The starting design is a 68-residue helical minibinder against a relaxase/mobilization nuclease domain-containing protein from Vibrio.

Target sequence: MIVKFFKGDHTSVNNGLEYLEGGTKTRKVAPTLLSGNPDTTRELLKQSSRFSKAYTYGCLSFEEANIPTKQKQELMESFEKTLMTGFEPDQYDIVWIEHRDKDRLELNFHVVNMDLRTGKALTPYVHTRDVKRIDMWKSIANDTYGFSDPNDPLKARTFTLGDNSKPRR

Starting design: MKEIEKMANNPDVDLDDIYEAAYDYFMGKLKKELSGEERKELWRELNKALDFLQKVAIKRKKEREKKQ

Computed backbone of the complex, before any changes:
């Protein structure tokens, strides 16, 4: 499993959420709302539109086609605490949307970049500040649940030992 | 974990340094050959640490706001 933060097109404050909801595209598997209320998120984005970035979004991207629902819930709860450090749940708005249309599971998240108690900007992820915290979480989650991650430094030795000398049959 | 708790209880220690120490601790444990039960315990330990550090971060933020 890989953690991705999308760059996205921030010229419209609704672009990230609309993408996660499926937009106008026909999808093999329809997106599934797992948590949160997109109508509430749209109202909050009207206010966060005054910031340079109105939202932060990304996904937990799996090589697996699906995983048990209990594992999805455990991962989403744990990742949300990891991402939103220093904020209580009533200080932020988050939406979780599942995609499976590429024969791979994606657990997508969307956070409004506004602290709901103060109305000030909230920045969930700054790469130089937060990458080690996110990487620690990802590495342990993958080891615990046995998710495939070709970029894991600890598992990369297994892949780089990939024994290209052996026939793949 | 006791070292991470000691650091967290010292208001002069930056939260970024505490998260760096947590990274080193957990990645160090992950490098060892772990049983299935040791992996489950490591996951529980990580989640407890994240809960603890979230509360510390919230408390420190409130204390700074009260002093202003």
């Amino acid at each position: 499993m890989i953690v991705k933060f999308f760059k996205g097109d921030h010229t419209s404050v609704n672009n990230g959420l609309e993408y996660l909801e499926g937009g106008t595209k026909t999808r093999k598997v329809a997106p599934t709302l797992l948590s949160g209320n997109p109508d509430t998120t749209r109202e909050l984005l009207k206010q966060s539109s005054r910031f340079s970035k109105a939202y932060t979004y990304g996904c937990l991207s799996f090589e697996e086609a699906n995983i048990p629902t209990k594992q999805k819930q455990e991962l989403m709860e744990s990742f949300e605490k990891t991402l939103m450090t220093g904020f209580e749940p009533d200080q932020y708005d988050i939406v979780w949307i599942e995609h499976r249309d590429k024969d791979r599971l994606e657990l997508n998240f969307h956070v409004v970049n506004m602290d709901l108690r103060t109305g000030k900007a909230l920045t969930p992820y700054v790469h130089t500040r937060d990458v080690k915290r996110i990487d620690m979480w990802k590495s342990i989650a993958n080891d615990t649940y046995g998710f495939s991650d070709p970029n894991d430094p600890l598992k990369a030795r297994t892949f780089t030992l990939g024994d290209n000398s052996k026939p793949r049959r | 974990m006791k070292e991470i708790e000691k650091m967290a209880n010292n208001p002069d220690v930056d939260l970024d340094d505490i998260y760096e120490a947590a990274y080193d601790y957990f990645m160090g444990k992950l490098k060892k050959e772990l049983s299935g039960e040791e992996r489950k315990e490591l996951w529980r330990e990580l989640n407890k640490a994240l809960d603890f550090l979230q509360k510390v971060a919230i408390k420190r933020k409130k204390e700074r706001e009260k002093k202003q």

The binder sits on the target through its second and third helices. Any residue numbered above 68 belongs to the target. Helix 2 lies along the target helix carrying Lys132, Met136 and Ile140. Helix 3 runs from Asp143, past Trp137 and Ser78, to the loop from Thr85 to Glu88, with the binder's Trp43 set among Leu75, Trp137, Ile140 and Tyr145.

All structures and outcomes here come from computation, with interfaces scored and nothing measured in the laboratory. Each round mutates the parent sequence, meaning the best design so far, and is compared with it.

## Round 1: Arg39Ala and Leu42Tyr

In helix 3, Arg39 forms a salt bridge with the target's Asp143, and Leu42 packs against Ile140. With Arg39Ala and Leu42Tyr together, the design ranks far worse. It cannot be placed on the target with confidence, so there are no new contacts to read, and neither mutation can yet be singled out.

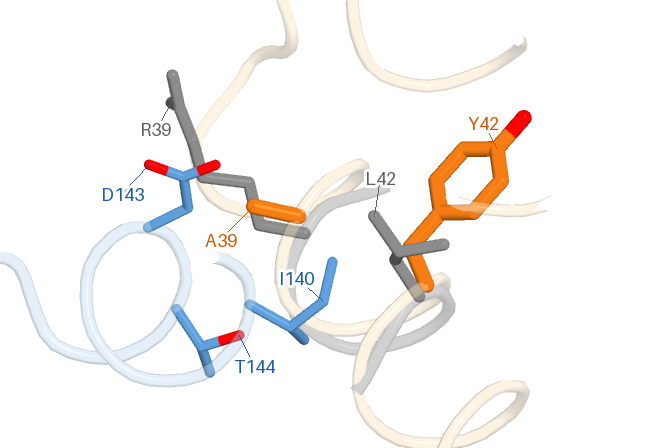
Arg39Ala and Leu42Tyr near Ile140, Asp143 and Thr144, with old side chains gray, new ones orange and target residues blue. Throughout, dashed lines are the polar contacts of just the one model drawn; a bond that most other predictions lack is treated as absent in the text.

## Round 2: Leu46Val

Leu46Val shortens a helix 3 side chain that rests on the target's Met136, Trp137 and Ile140. The variant is predicted to bind worse. Valine keeps Met136 and Ile140 but no longer reaches Trp137, which probably leaves this hydrophobic patch underfilled.

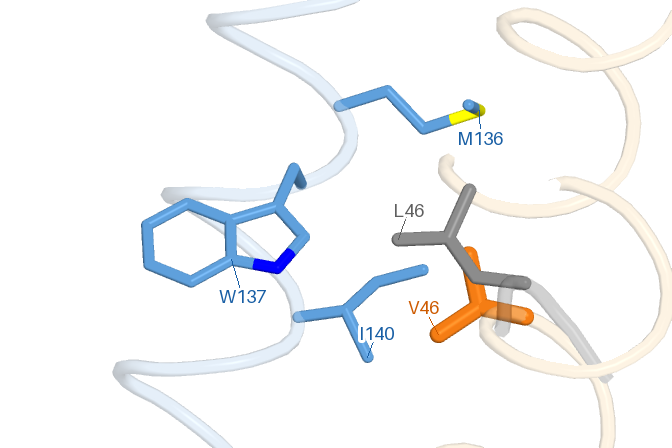
Leu46Val with the target's Met136, Trp137 and Ile140.

## Round 3: Glu20Gln and Tyr23Glu

Glu20Gln and Tyr23Glu alter helix 2, where Glu20 pairs with the target's Lys132 and Tyr23 lies against Lys132 and Met136. The pair ranks lower. Gln20 only grazes Lys132, while Glu23 keeps the tyrosine's partners, and the binder's Leu46 loses Met136. Either the missing salt bridge or a carboxylate beside nonpolar Met136 could be responsible.

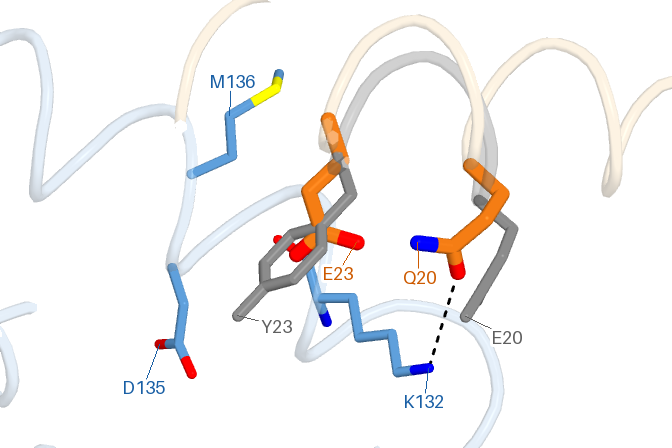
Glu20Gln and Tyr23Glu with the target's Lys132, Asp135 and Met136.

## Round 4: Ala57Glu

Ala57, late in helix 3, makes only faint contact with the target's Thr85 and Gly86. Ala57Glu is predicted to improve binding and enters the parent sequence. Glutamate packs against both residues and hydrogen-bonds to Thr85, while the binder's Lys61 trades a salt bridge with Asp115 for a hydrogen bond to the Gly86 backbone. The longer side chain seems to engage a loop that alanine could hardly reach.

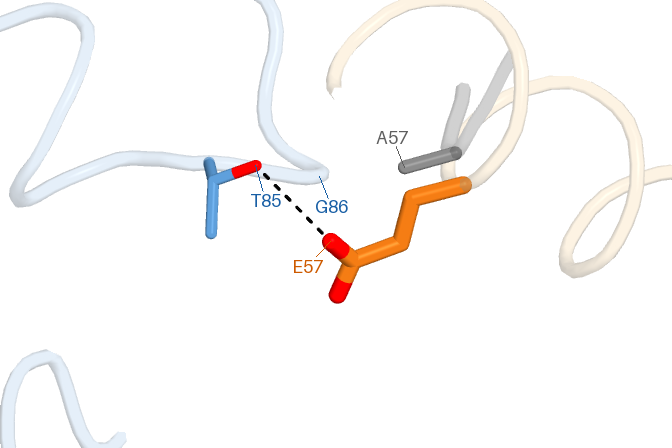
Ala57Glu with the target's Thr85 and Gly86.

## Round 5: Arg39Ala

Arg39Ala now removes the binder's charged partner for Asp143 on its own. The result is far inferior by the score. Ala39 makes only a backbone hydrogen bond to Thr144, suggesting that the arginine's charge and reach anchor this end of the interface.

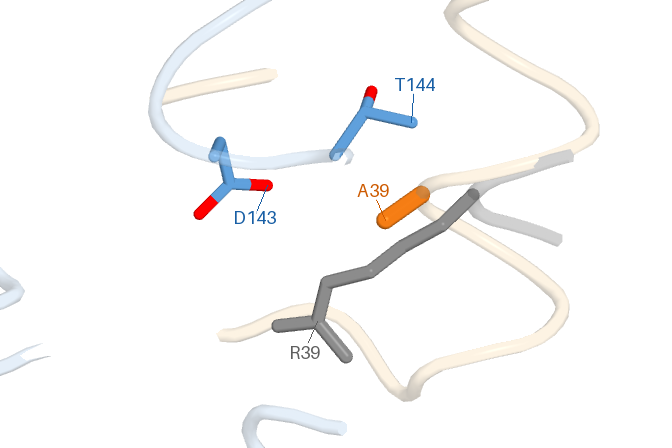
Arg39Ala with the target's Asp143 and Thr144.

## Round 6: Leu34Ile

Leu34 sits in the loop between helices 2 and 3, just brushing the target's Asp143. Leu34Ile ranks worse. Isoleucine touches Asp143 just as lightly, and although the binder's distant Lys62 loses its salt bridge to Glu88, the contacts offer no clear explanation.

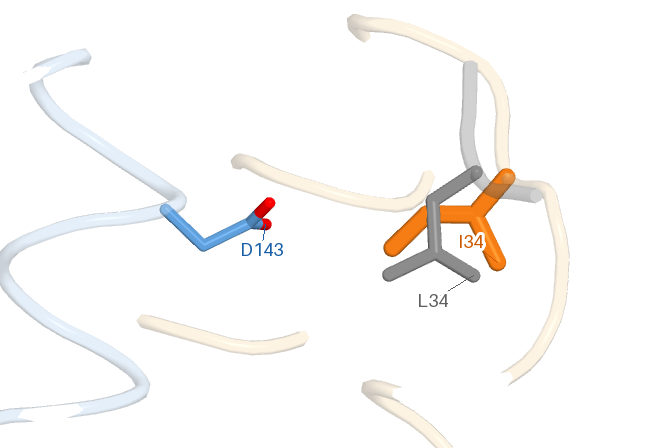
Leu34Ile with the target's Asp143.

## Round 7: Leu42Trp

Leu42Trp puts a large aromatic group where leucine packs against the target's Ile140. Predicted binding is far worse. Trp42 still meets Ile140, but the binder shifts: Tyr19 loses its hydrogen bond to Thr85, and Asp16 replaces Glu20 as the partner of Lys132. The ring is probably too bulky for the original fit.

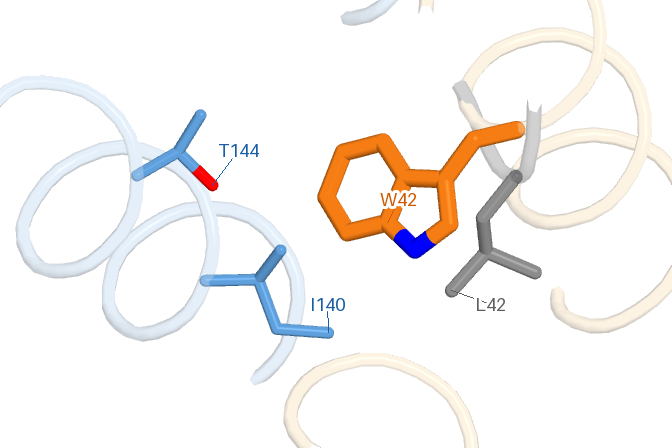
Leu42Trp with the target's Ile140 and Thr144.

## Round 8: Leu42Tyr

Leu42Tyr, alone this time, tests a smaller ring at the same contact with Ile140. It ranks lower than the parent sequence. Tyr42 keeps Ile140 and adds a hydrogen bond to Thr144, yet the binder again shifts, breaking the Tyr19 bond to Thr85 and the Glu20 bridge to Lys132. Both aromatics appear to disturb the seating of helix 2.

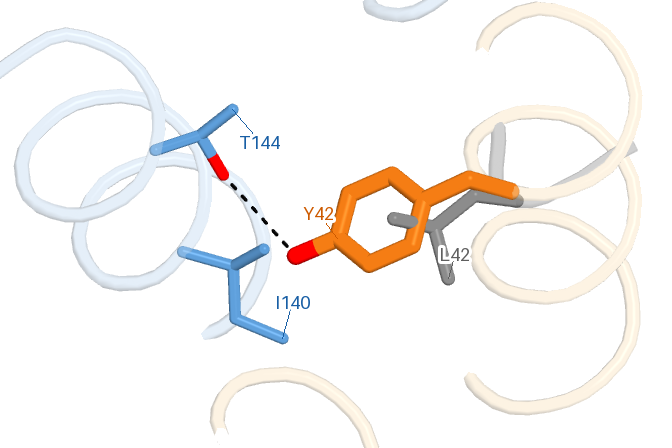
Leu42Tyr with the target's Ile140 and Thr144, the old binder laid onto the new pose.

## Round 9: Tyr19Lys and Met27Glu

On helix 2, Tyr19 hydrogen-bonds to the target's Thr85 and leans on Arg133, while Met27 packs against Met136 and Ser139. Tyr19Lys with Met27Glu ranks far lower, and no reliable binding arrangement emerges. Lysine near Arg133 and glutamate near Met136 are both plausible liabilities, but their effects cannot be separated.

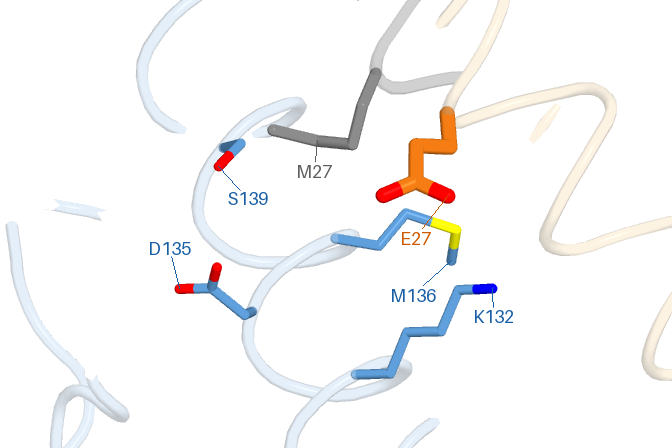
Met27Glu with the target's Lys132, Asp135, Met136 and Ser139.

## Round 10: Leu50Ile

Leu50Ile changes the branching of a helix 3 side chain that touches the target's Thr82 and Arg133. The variant is superior by the score and becomes the parent sequence. Ile50 keeps Thr82 and exchanges Arg133 for Lys81, so its shape may better suit that target helix. The gain comes despite the binder's Lys62 losing its salt bridge to Glu88.

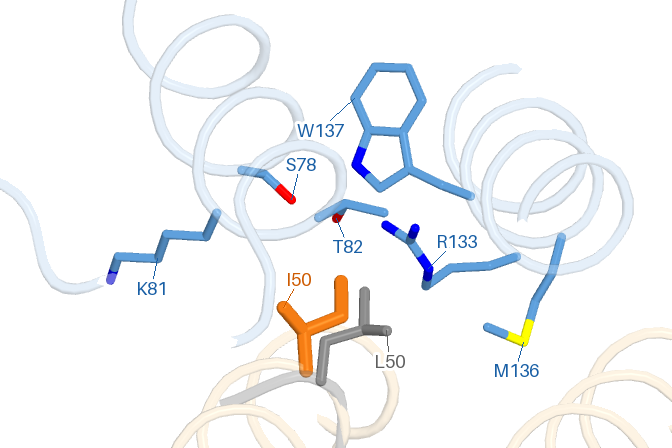
Leu50Ile with the target's Ser78, Lys81, Thr82, Arg133, Met136 and Trp137.

## Round 11: Ala22Thr

Ala22 in helix 2 scarcely reaches the target's Met136. Ala22Thr ranks about the same and is not kept. Threonine does pack against Met136, but the added contact brings no evident benefit.

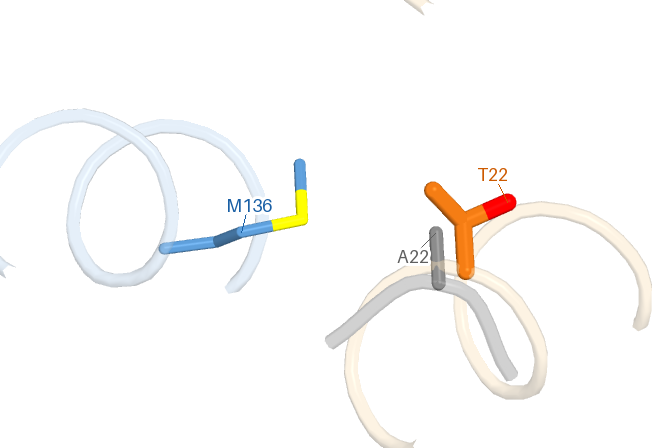
Ala22Thr with the target's Met136.

## Round 12: Asn47His and Ile58Gln

Asn47His and Ile58Gln both fall in helix 3, where Asn47 hydrogen-bonds to the target's Ser78 and Ile58 lies against Gly86 and Glu88. Together they are predicted to impair binding. His47 keeps the Ser78 bond and Gln58 adds one to Glu88, but the binder's Tyr19 and Glu57 both lose their bonds to Thr85. Those losses may outweigh the gain, though either mutation could be the cause.

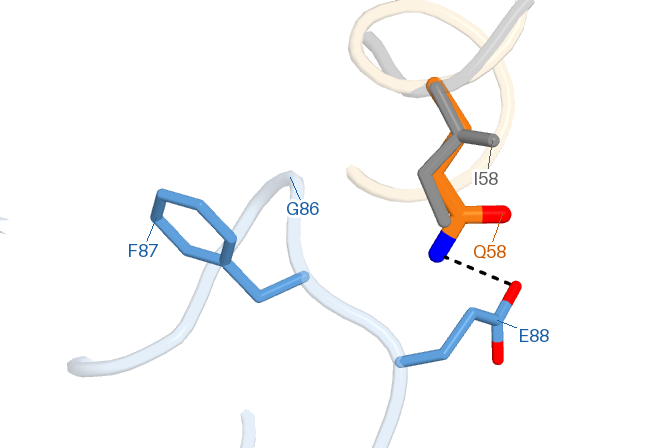
Ile58Gln with the target's Gly86, Phe87 and Glu88.

## Round 13: Tyr19Phe and Gln54Ser

Tyr19Phe removes the hydroxyl that bonds to the target's Thr85, keeping the ring beside Arg133. Gln54Ser shortens a helix 3 residue that bonds to the Phe87 backbone. The design ranks better, and both mutations are carried forward. Phe19 packs against Thr85 and Arg133, while Ser54 packs against Thr85 and bonds to the Gly86 backbone. The smaller side chains may let the loop settle closer, but neither can take the credit alone.

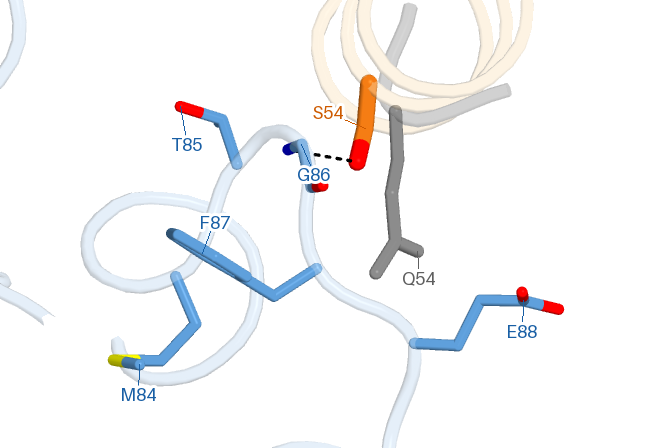
Gln54Ser with the target's loop region from Met84 to Glu88.

## Round 14: Ala22Met

Ala22Met places a long side chain where alanine only skims the target's Met136. This design is inferior by the score. Met22 packs against Met136, as threonine did without benefit, so its greater size may crowd the site, although the contacts do not show this.

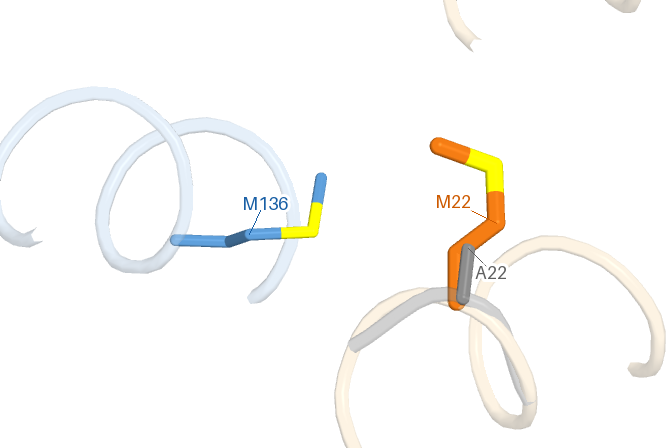
Ala22Met with the target's Met136.

## Round 15: Tyr23Met

The binder's Tyr23 packs against Lys132 and Met136 and by now also hydrogen-bonds to Asp135. Tyr23Met is predicted to bind worse. Methionine touches Lys132, Arg133 and Met136 but gives up the Asp135 bond, while the binder's Trp43 loses Ile140 and Leu46 loses Trp137. Tyrosine's rigid ring and hydroxyl probably support the surrounding packing.

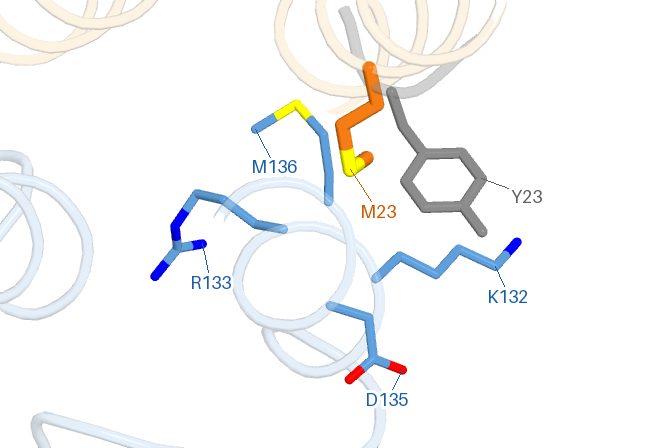
Tyr23Met with the target's Lys132, Arg133, Asp135 and Met136.

## Round 16: Ala22Met and Lys61Arg

Ala22Met, at the faint Met136 contact, is combined with Lys61Arg, where lysine bonds to the target's Gly86 backbone. The combination ranks worse. Met22 again packs against Met136, and Arg61 preserves the backbone bond. Ala22Met alone could account for the decline, so the arginine's effect remains unclear.

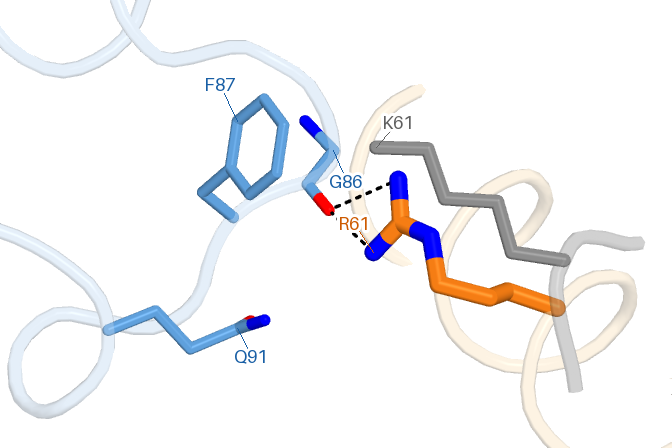
Lys61Arg with the target's Gly86, Phe87 and Gln91.

## Round 17: Phe26Leu

Phe26Leu trims a helix 2 residue that spans the target's Met136 and Ile140. The ranking is essentially unchanged, and the parent sequence stays. Leu26 keeps only Met136, and several helix 2 contacts rearrange, including loss of the Tyr23 bond to Asp135. Other binder residues around Ile140 may make the ring dispensable.

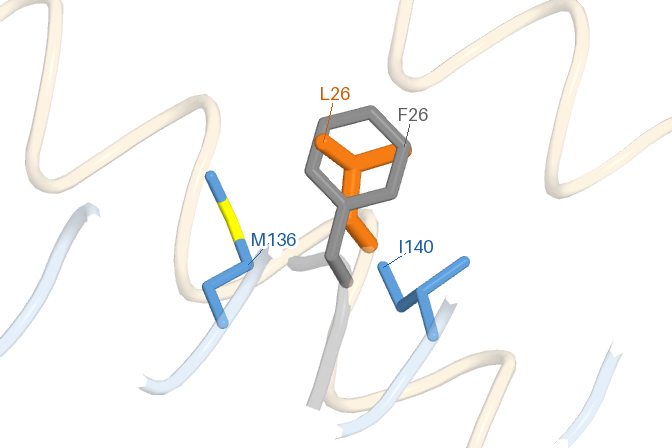
Phe26Leu with the target's Met136 and Ile140.

## Round 18: Phe19Leu and Glu33Asp

Phe19Leu replaces the ring against the target's Thr85 and Arg133, and Glu33Asp shortens a loop residue with no lasting target contact. The pair scores about level with the parent sequence and is not retained. Leu19 touches only Arg133, and Asp33 stays off the interface. A nonpolar side chain without a ring seems adequate at position 19.

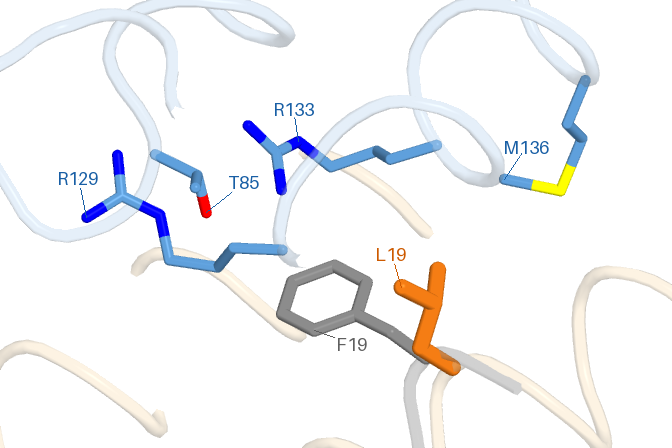
Phe19Leu with the target's Thr85, Arg129, Arg133 and Met136.

## Round 19: Leu34Lys

Leu34Lys brings a positive charge to the loop position that lightly touches the target's Asp143. Predicted binding hardly changes, and the mutation is not kept. Lys34 forms a salt bridge with Asp143, which may add little because the binder's Arg39 already pairs with it.

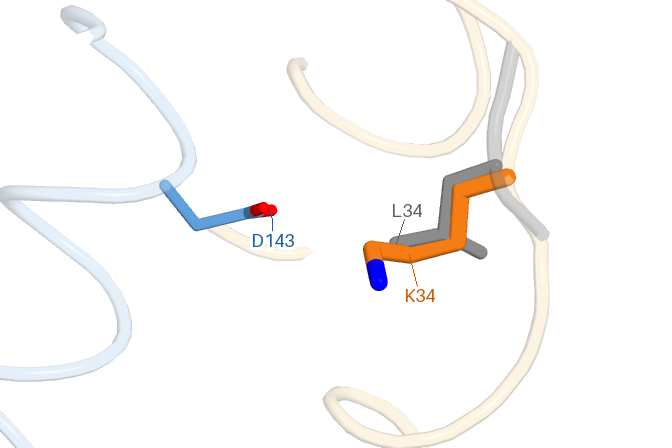
Leu34Lys with the target's Asp143.

## The final design

The best design is the one from round 13, carrying Tyr19Phe, Leu50Ile, Gln54Ser and Ala57Glu. It ranks far higher than the start, and its interface is predicted with confidence.

Final sequence: MKEIEKMANNPDVDLDDIFEAAYDYFMGKLKKELSGEERKELWRELNKAIDFLSKVEIKRKKEREKKQ

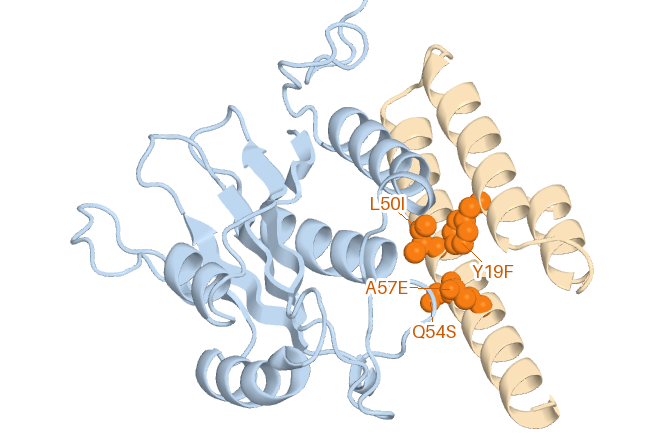
The final complex, with the target pale blue, the binder pale orange and side chains that differ from the start as orange spheres.

## What this target wants

The predictions favor a hydrophobic core over the target's Met136, Trp137 and Ile140, with leucines at binder positions 42 and 46 and Tyr23 alongside. Trp43 is central in the models but was never varied. Arg39 opposite Asp143 is the clearest polar requirement, and Glu20 pairs with Lys132, though it was never tested alone.

The gains cluster around the target's Lys81, Thr82, Thr85 and Gly86. Here the predictions favor isoleucine at 50, glutamate at 57, and phenylalanine at 19 together with serine at 54. Glu57 keeps its Gly86 packing in the final model, though not its Thr85 hydrogen bond. Leucine appears tolerated at 19 and 26.

The predictions disfavor removing Arg39, aromatics at 42, valine at 46, methionine at 22 or 23, isoleucine at 34, and the paired charges at 19 and 27. An extra contact often fails to raise the ranking, especially when existing ones are lost to make it.